A nanobody on a Rieske protein, one mutant at a time

Let's start with the surface our binder has to cover. The target is a Rieske (2Fe-2S) protein from Planctomycetota, possibly one domain of a longer chain; proteins of this family hold an iron-sulfur cluster between cysteines and histidines. The binder is a nanobody. Structures and outcomes alike are computed here: every gain, loss or tie is a model's estimate, not a measurement.

Target sequence: MAAVNLIEATAVPTGQAAEVVANGRIFAVFNVDGQFRVIDGICPHAGGPLGKGMLRGNIVTCPWHGWQFNVESGHHCLNQRLCQKTYDSRVENNQVVIDLE
Starting nanobody sequence: QVQLVESGGGVVQPGRSLRLSCAASGSTSGIQGMGWYRQAPGKQRELVASILVENGNTNYADSVKGRFTISRDNSKNTMYLQMNSLKPEDTAVYYCYALVLDEDNPEYLSFNQYWGQGTQVTVSS

Structure prediction before any mutation:
Amino acid sequence: MAAVNLIEATAVPTGQAAEVVANGRIFAVFNVDGQFRVIDGICPHAGGPLGKGMLRGNIVTCPWHGWQFNVESGHHCLNQRLCQKTYDSRVENNQVVIDLE
Amino acid sequence: QVQLVESGGGVVQPGRSLRLSCAASGSTSGIQGMGWYRQAPGKQRELVASILVENGNTNYADSVKGRFTISRDNSKNTMYLQMNSLKPEDTAVYYCYALVLDEDNPEYLSFNQYWGQGTQVTVSS
């Protein structure tokens, strides 16, 4: 496991999402009432950027075709078998940090 | 494991065309979708176009609609990006990606991202 800095925590205000490139991968970072949630950022439907989606509570809506995911669990809201991978995050030195293999 | 190799980049004048290729090899049967991101100097990597393997449906960023066409040759596991009417703002490194079904957790439909090394496209007079 290696620590990876994704984005400055202050760059993602509460209720906002951000698309992040780190270690050659696309992540989506969400601030839900001060809690940072991180999932894989490419929507499996059509490749839409989940980090540019509309966040309301724990639910992100993909901007391309409106698929909705719970950002805490990673699950698609209508088909629980569809699941974006999630990453436990922490804030260190104003950075949202995850551990990657 | 899936390996992706891009080709077809180059230097062209504005208004001209280029065709990018992305060849996939390895365990390609699990590929759900493929697409292109690009990264211009000093900017973040951004989505350009995508294609679903299942049905061939395509999607495009607004900045390239009507000018770029993504396609895929299923028999060769190769994806293409036809770039017409190129503009200086299209100058970037173009990366192909694939979403591949994660077989380690068969109870869920989750996908891993695989990326190529990138190919440079420069549009200048």

The covered surface is mostly loops. One patch is nonpolar, with target residues Ile26, Ile42, Pro44 and Ala46. Beside it lie Trp64 and His65, and further along a stretch from Arg81 to Lys85 that offers backbone to bond with and a positive charge. In the starting model, the binder's CDR3 does most of the work, helped by CDR2 and a few framework residues. This starting design is our first parent sequence, and a mutant replaces it only if it is predicted to bind better.

Our first mutant pairs glutamine 32 to valine, in CDR1, with glutamine 113 to isoleucine, late in CDR3. Introduce these and what you get is a large predicted decline in binding. In the parent, Gln113 uses its side chain to hydrogen-bond the backbone of target Ile26 and also packs against Ile26 and Ile42, while Gln32 only grazes Pro44. The mutant's complex is not modelled with confidence, so its contacts can't be read. Isoleucine cannot make that side-chain hydrogen bond, which may be part of the cost.

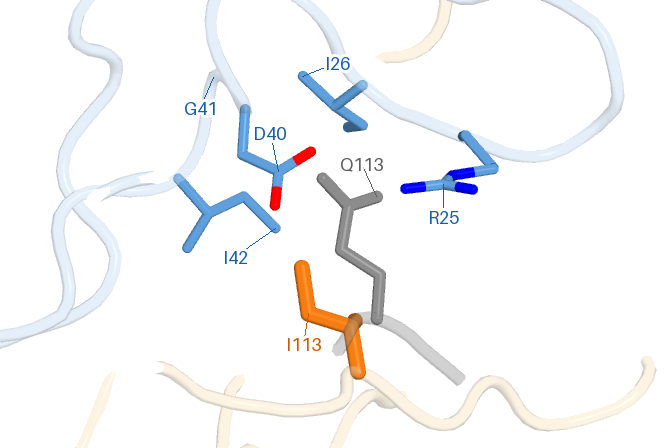
Glutamine 113 to isoleucine, old side chain gray and new one orange, with target residues Arg25, Ile26, Asp40, Gly41 and Ile42 in blue. Only one of the repeated predictions is pictured each time, with dashes for its possible hydrogen bonds; some don't hold up in repeat predictions, and the text doesn't count them.

The next mutant changes two CDR3 neighbors, serine 110 to asparagine and phenylalanine 111 to tryptophan. Together they make predicted binding weaker. Trp111 keeps the contact with target Pro44 and adds Leu82. Asn110, however, has only a marginal contact with Cys83, where Ser110 had hydrogen-bonded the backbone and also rested on Lys85. A backbone hydrogen bond from binder Glu107 to Arg81 goes too. Perhaps the larger asparagine fits less well than serine.

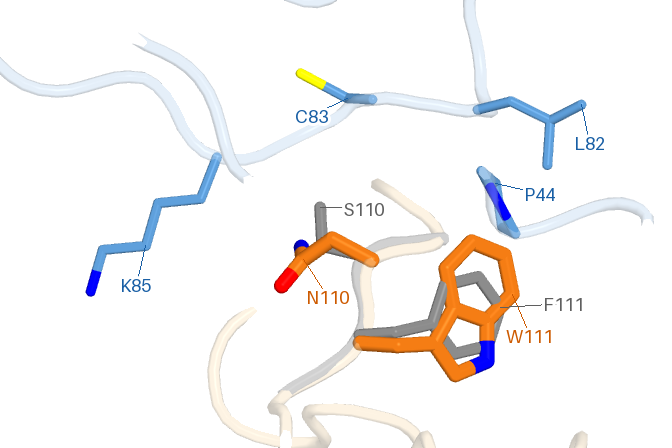
Serine 110 to asparagine and phenylalanine 111 to tryptophan, near target residues Pro44, Leu82, Cys83 and Lys85.

Now leucine 109 to valine with asparagine 112 to aspartate, both in CDR3. With the parent sequence as the baseline, this pair keeps predicted affinity for the target about where it was. Val109 holds the backbone-to-backbone hydrogen bonds with Arg81 and Cys83 and still packs on Leu82, though no longer on Arg81. Asp112 trades a hydrogen bond to Lys85 for a salt bridge, as opposite charges allow, but Ser110 loses its bond to Cys83. Gains and losses may simply offset, and the parent stays.

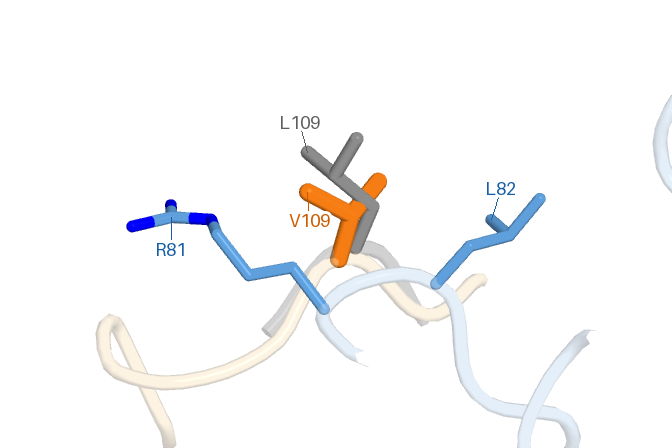
Leucine 109 to valine, beside target residues Arg81 and Leu82.

Phenylalanine 111 to glutamate and glutamine 113 to tryptophan come next. They yield a binder that, compared to the parent sequence, is predicted to grip the target far less firmly. Phe111 had packed on Pro44, and Gln113 had held Ile26 and Ile42. No dependable arrangement emerges for the mutant. One plausible problem is glutamate's charge where an aromatic ring had met a proline, but the two substitutions can't be separated.

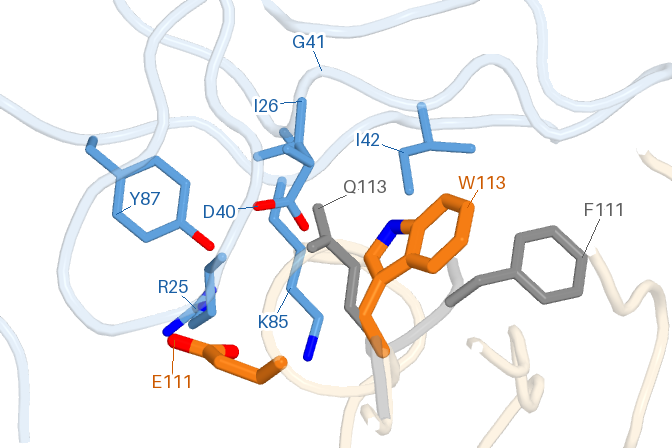
Phenylalanine 111 to glutamate and glutamine 113 to tryptophan, laid onto the earlier design's pose, with target residues including Ile26, Ile42 and Lys85.

We move to CDR2, with serine 50 to tyrosine and leucine 52 to isoleucine. Swapping these in is expected to leave the nanobody a weaker binder of the target. Ser50's side chain had hydrogen-bonded the backbone of Ala46; Tyr50 packs against Ala46 instead. Residue 52 shifts from His45 to Ala46. Binder Leu99 gains Pro44, but Asn59 loses its hydrogen bond to His65, and Glu107 loses Arg81. A bulky ring in place of a small serine may disturb this corner.

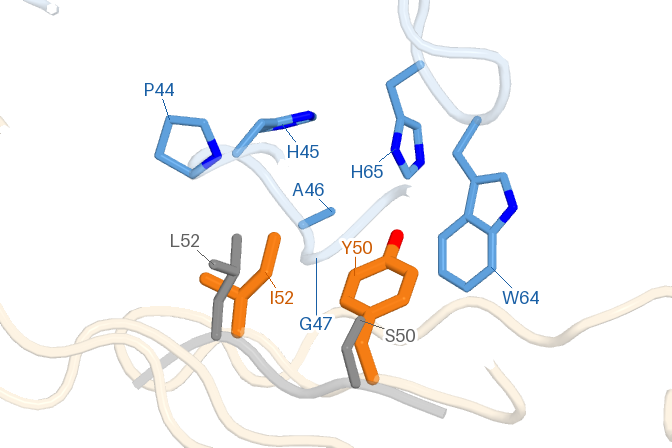
Serine 50 to tyrosine and leucine 52 to isoleucine, near target residues Pro44, His45, Ala46, Gly47, Trp64 and His65.

Back in CDR3, take tyrosine 108 to isoleucine and serine 110 to proline. Once this mutant is considered, binding is expected to fall far below the parent sequence. Tyr108 had lain against His75, Arg81 and Cys83, next to Ser110's contacts with Cys83 and Lys85. The model gives no trustworthy placement for the replacements. Isoleucine lacks the aromatic ring and proline lacks serine's hydroxyl, so either could contribute.

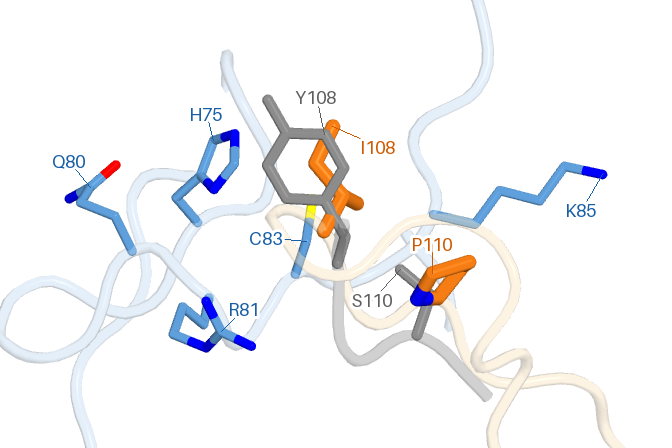
Tyrosine 108 to isoleucine and serine 110 to proline, near target residues His75, Gln80, Arg81, Cys83 and Lys85.

A gentler change at the same tyrosine is tyrosine 108 to phenylalanine, here joined by phenylalanine 111 to leucine. Introduce the two and what you get is a predicted decline in binding. Yet Phe108 touches the same His75, Arg81 and Cys83, Leu111 still meets Pro44, and Asn59 even gains Ala46. The contacts don't explain the drop. Losing tyrosine's hydroxyl is one possible reason.

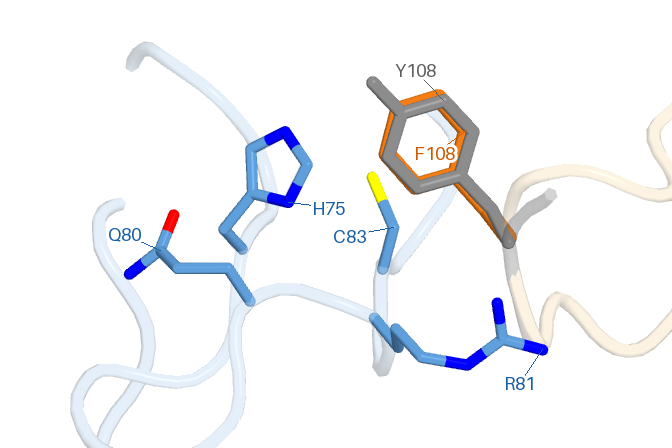
Tyrosine 108 to phenylalanine, near target residues His75, Gln80, Arg81 and Cys83.

Next, leucine 99 to tyrosine and leucine 109 to glutamine, again in CDR3. The pair makes predicted binding weaker. That is a surprise at position 99, where Tyr99 keeps Ile42, adds Pro44 and Gly47, and hydrogen-bonds the backbone of Gly47. Gln109 keeps its backbone bonds and Leu82 but gives up Arg81, while Leu52 loses His45. Polar glutamine may suit the Leu82 contact less well than a nonpolar side chain, though the contacts leave this open.

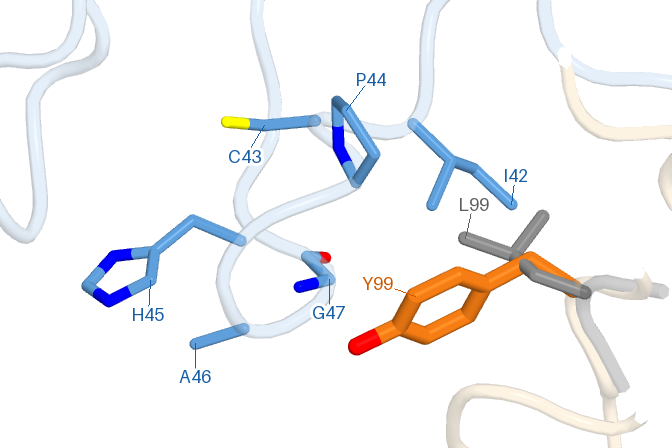
Leucine 99 to tyrosine, near target residues Ile42, Cys43, Pro44, His45, Ala46 and Gly47.

Here is serine 110 to aspartate with glutamine 113 to valine. With the parent sequence as the baseline, this mutant sharply lowers predicted affinity for the target. At stake are Ser110's bond to the Cys83 backbone and Gln113's bond to the Ile26 backbone. The mutant interface can't be modelled reliably. Aspartate's charge might have been expected to please Lys85, but valine cannot replace glutamine's side-chain hydrogen bond, a likely loss.

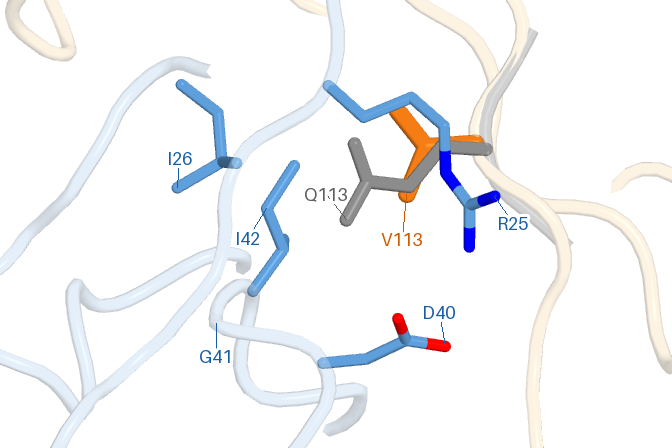
Glutamine 113 to valine, laid onto the earlier design's pose, with target residues Arg25, Ile26, Asp40, Gly41 and Ile42.

The same valine returns with a different partner, leucine 99 to threonine alongside glutamine 113 to valine. The result is a binder predicted to grip the target much less firmly than the parent sequence does. Both parent residues meet at Ile42, which Leu99 and Gln113 each pack against. Again no reliable pose is available. Threonine is smaller and more polar than leucine, so this nonpolar patch may be less well covered.

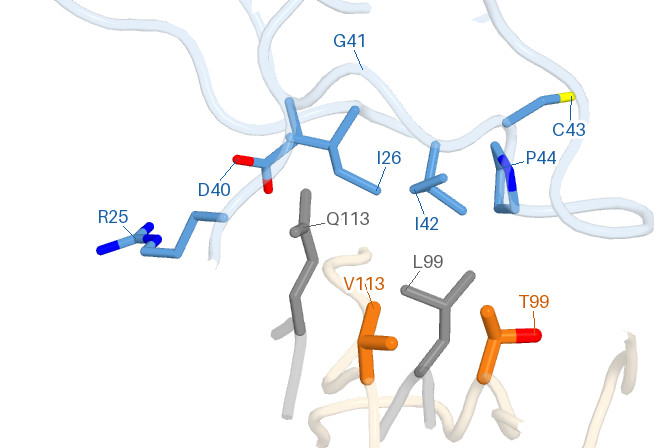
Leucine 99 to threonine and glutamine 113 to valine, near target residues including Ile26, Ile42 and Pro44.

Now one substitution from each of two loops, serine 50 to glutamine in CDR2 and tyrosine 97 to glutamate in CDR3. Swapping them in should leave a much weaker binder of the target, by prediction. The parent's Ser50 bonds to the Ala46 backbone, and its Tyr97 packs on Ile42. The mutant's contacts remain undefined. A charged glutamate facing isoleucine is a reasonable suspect.

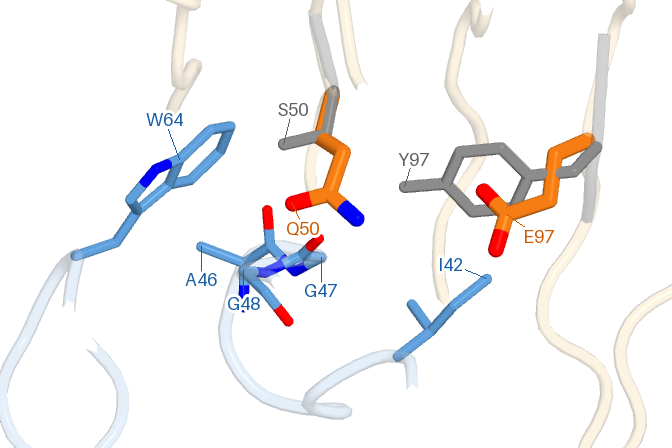
Serine 50 to glutamine and tyrosine 97 to glutamate, laid onto the earlier design's pose, with target residues Ile42, Ala46, Gly47, Gly48 and Trp64.

Leucine 109 to valine reappears, this time with serine 110 to proline. Once this mutant is considered, binding is expected to decrease greatly relative to the parent sequence. Its complex isn't confidently placed either. We have seen Val109 hold its backbone bonds in a mutant that stayed level, so suspicion leans toward Pro110, which has no hydroxyl to reach the Cys83 backbone.

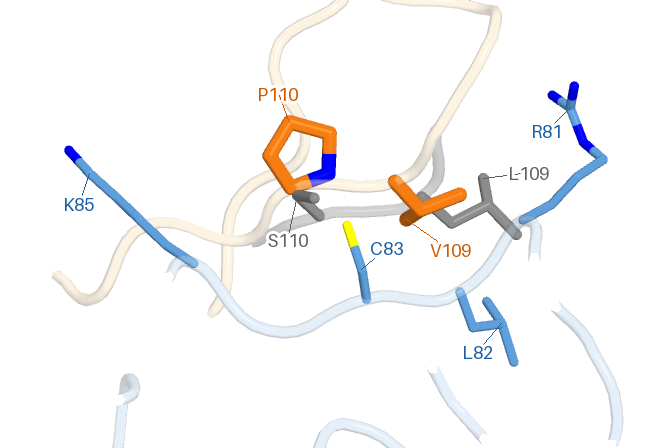
Leucine 109 to valine and serine 110 to proline, near target residues Arg81, Leu82, Cys83 and Lys85.

What if two side chains are all but removed, with serine 50 to glycine and tyrosine 97 to glycine? Introduce both and what you get is a predicted decline in binding. Gly50 has just a faint contact with Ala46, and Gly97 has no lasting contact where Tyr97 covered Ile42. Leu47 and Asn59 pick up target Gly47 and His65. Those gains apparently don't repay the lost side chains.

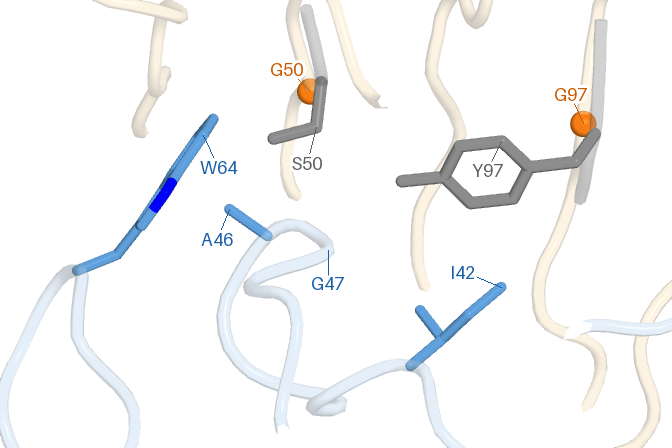
Serine 50 to glycine and tyrosine 97 to glycine, near target residues Ile42, Ala46, Gly47 and Trp64.

Consider serine 110 to tryptophan with phenylalanine 111 to leucine. The combination makes predicted binding much weaker. The parent has Ser110 on Cys83 and Lys85, and Phe111 on Pro44; the mutant yields no interface we can interpret. Leu111 was modelled on Pro44 earlier, so the far bulkier Trp110 may be the greater burden, though that remains an inference.

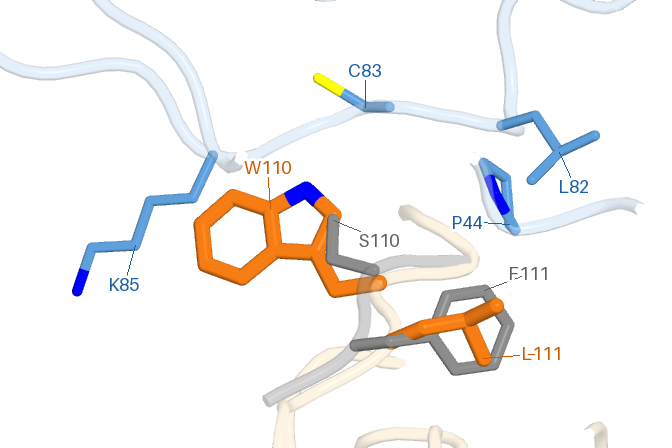
Serine 110 to tryptophan and phenylalanine 111 to leucine, near target residues Pro44, Leu82, Cys83 and Lys85.

Asparagine 112 to aspartate comes back, now with glutamine 113 to tyrosine. With the parent sequence as the baseline, the pair strongly lowers predicted affinity for the target. The model can't settle the new contacts. Asp112 was compatible with level binding in another pairing, so Tyr113 draws more suspicion; its large ring may not fit where glutamine met Ile26 and Ile42.

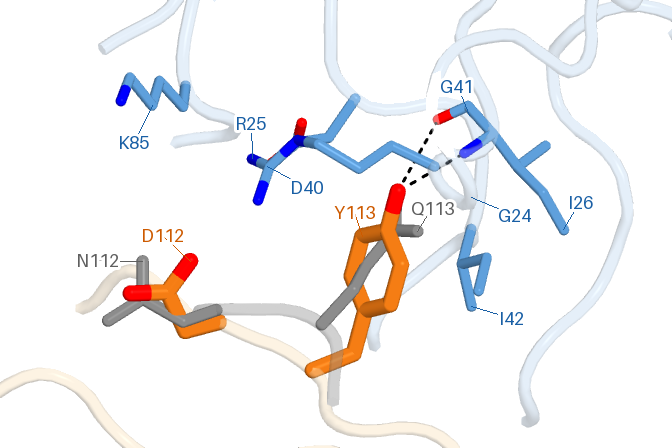
Asparagine 112 to aspartate and glutamine 113 to tyrosine, near target residues including Gly24, Ile26, Ile42 and Lys85.

Next we pair asparagine 59 to serine, in CDR2, with leucine 109 to valine. They yield a binder that, compared to the parent sequence, is predicted to grip the target more firmly. Ser59 still packs on Trp64 but loses the bond to His65. Val109 keeps its backbone bonds and Leu82. Framework residues gain: Tyr37 bonds to the Gly47 backbone, Arg45's backbone bonds to Lys52, and Leu47 packs on Gly47. Leu52 drops His45. The framework gains may outweigh the losses. Ser59 and Val109 now join the parent sequence.

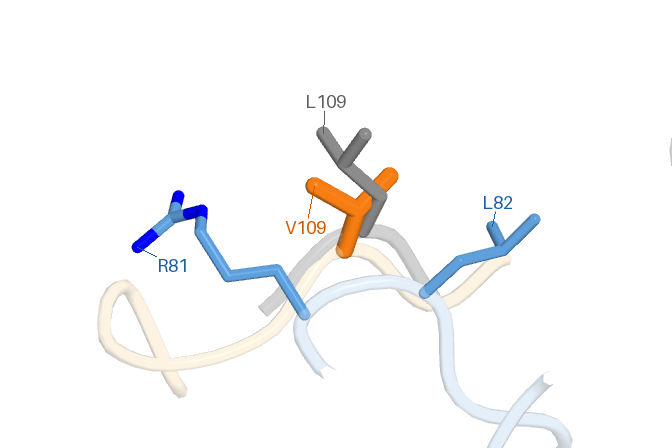
Leucine 109 to valine, beside target residues Arg81 and Leu82.

On that new parent, try glycine 33 to isoleucine, in CDR1, and tyrosine 97 to methionine. Swapping them in is predicted to leave a stronger binder of the target. Gly33 had no steady contact; Ile33 packs on Pro44 and Ala46. Met97 still covers Ile42, and Leu52 gains Ala46. The recent framework contacts to Gly47 and Lys52 disappear. Ile33's nonpolar side chain suits its nonpolar neighbors, a likely help, though Met97 shares any credit. Both are carried forward.

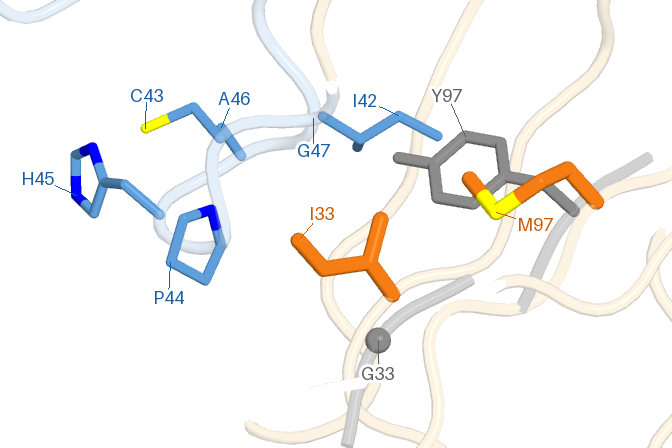
Glycine 33 to isoleucine and tyrosine 97 to methionine, near target residues Ile42, Cys43, Pro44, His45, Ala46 and Gly47.

Staying in CDR2, we make asparagine 57 to glutamate and serine 59 to asparagine, which restores the original residue at 59. Once this mutant is considered, binding is expected to increase relative to the parent sequence. Asn57 had no steady contact, whereas Glu57 hydrogen-bonds His65. Asn59 packs on Trp64, just as Ser59 did. The new polar contact at His65 is the visible gain, but the pair was never split. Both substitutions are kept.

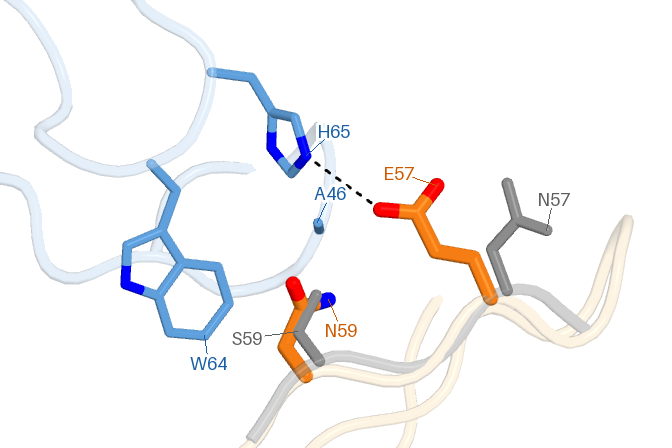
Asparagine 57 to glutamate and serine 59 to asparagine, near target residues Ala46, Trp64 and His65.

That mutant is the overall best. Against the starting design it carries Ile33, Glu57, Met97 and Val109, and its predicted improvement is large.

Final nanobody sequence: QVQLVESGGGVVQPGRSLRLSCAASGSTSGIQIMGWYRQAPGKQRELVASILVENGETNYADSVKGRFTISRDNSKNTMYLQMNSLKPEDTAVYYCMALVLDEDNPEYVSFNQYWGQGTQVTVSS

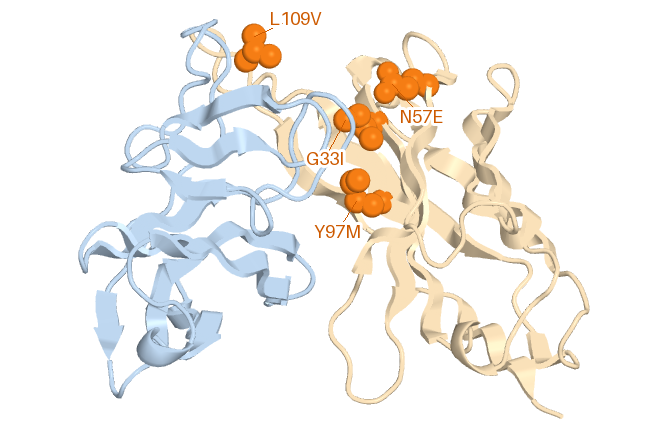
The whole final complex, target pale blue and binder pale orange, with side chains that differ from the start as orange spheres.

So what does this target want from a binder, as far as the predictions go? At 113 they favor glutamine, whose side chain bonds to the Ile26 backbone while packing on Ile26 and Ile42. Isoleucine, valine, tryptophan and tyrosine all came with large predicted losses, always with a partner change. At 110 they favor small, polar serine, reaching the Cys83 backbone beside Lys85; asparagine, aspartate, proline and tryptophan all sat in weaker mutants.

Keep tyrosine at 108, against His75, Arg81 and Cys83, and an aromatic phenylalanine at 111 on Pro44, since no replacement tried at either place came with a gain. Position 109 tolerates valine, because its backbone bonds persist; glutamine kept those bonds too, yet its mutant was weaker. At 112, asparagine or aspartate can address Lys85.

Over the nonpolar patch, the predictions favor isoleucine at 33, leucine at 99 and methionine at 97; avoid glutamate or glycine at 97. In CDR2, serine at 50 serves the Ala46 backbone, glutamate at 57 reaches His65, and asparagine or serine at 59 can cover Trp64. Because substitutions came in pairs, hold each of these lessons a little loosely, and remember that whether any of these designs truly binds is still unknown.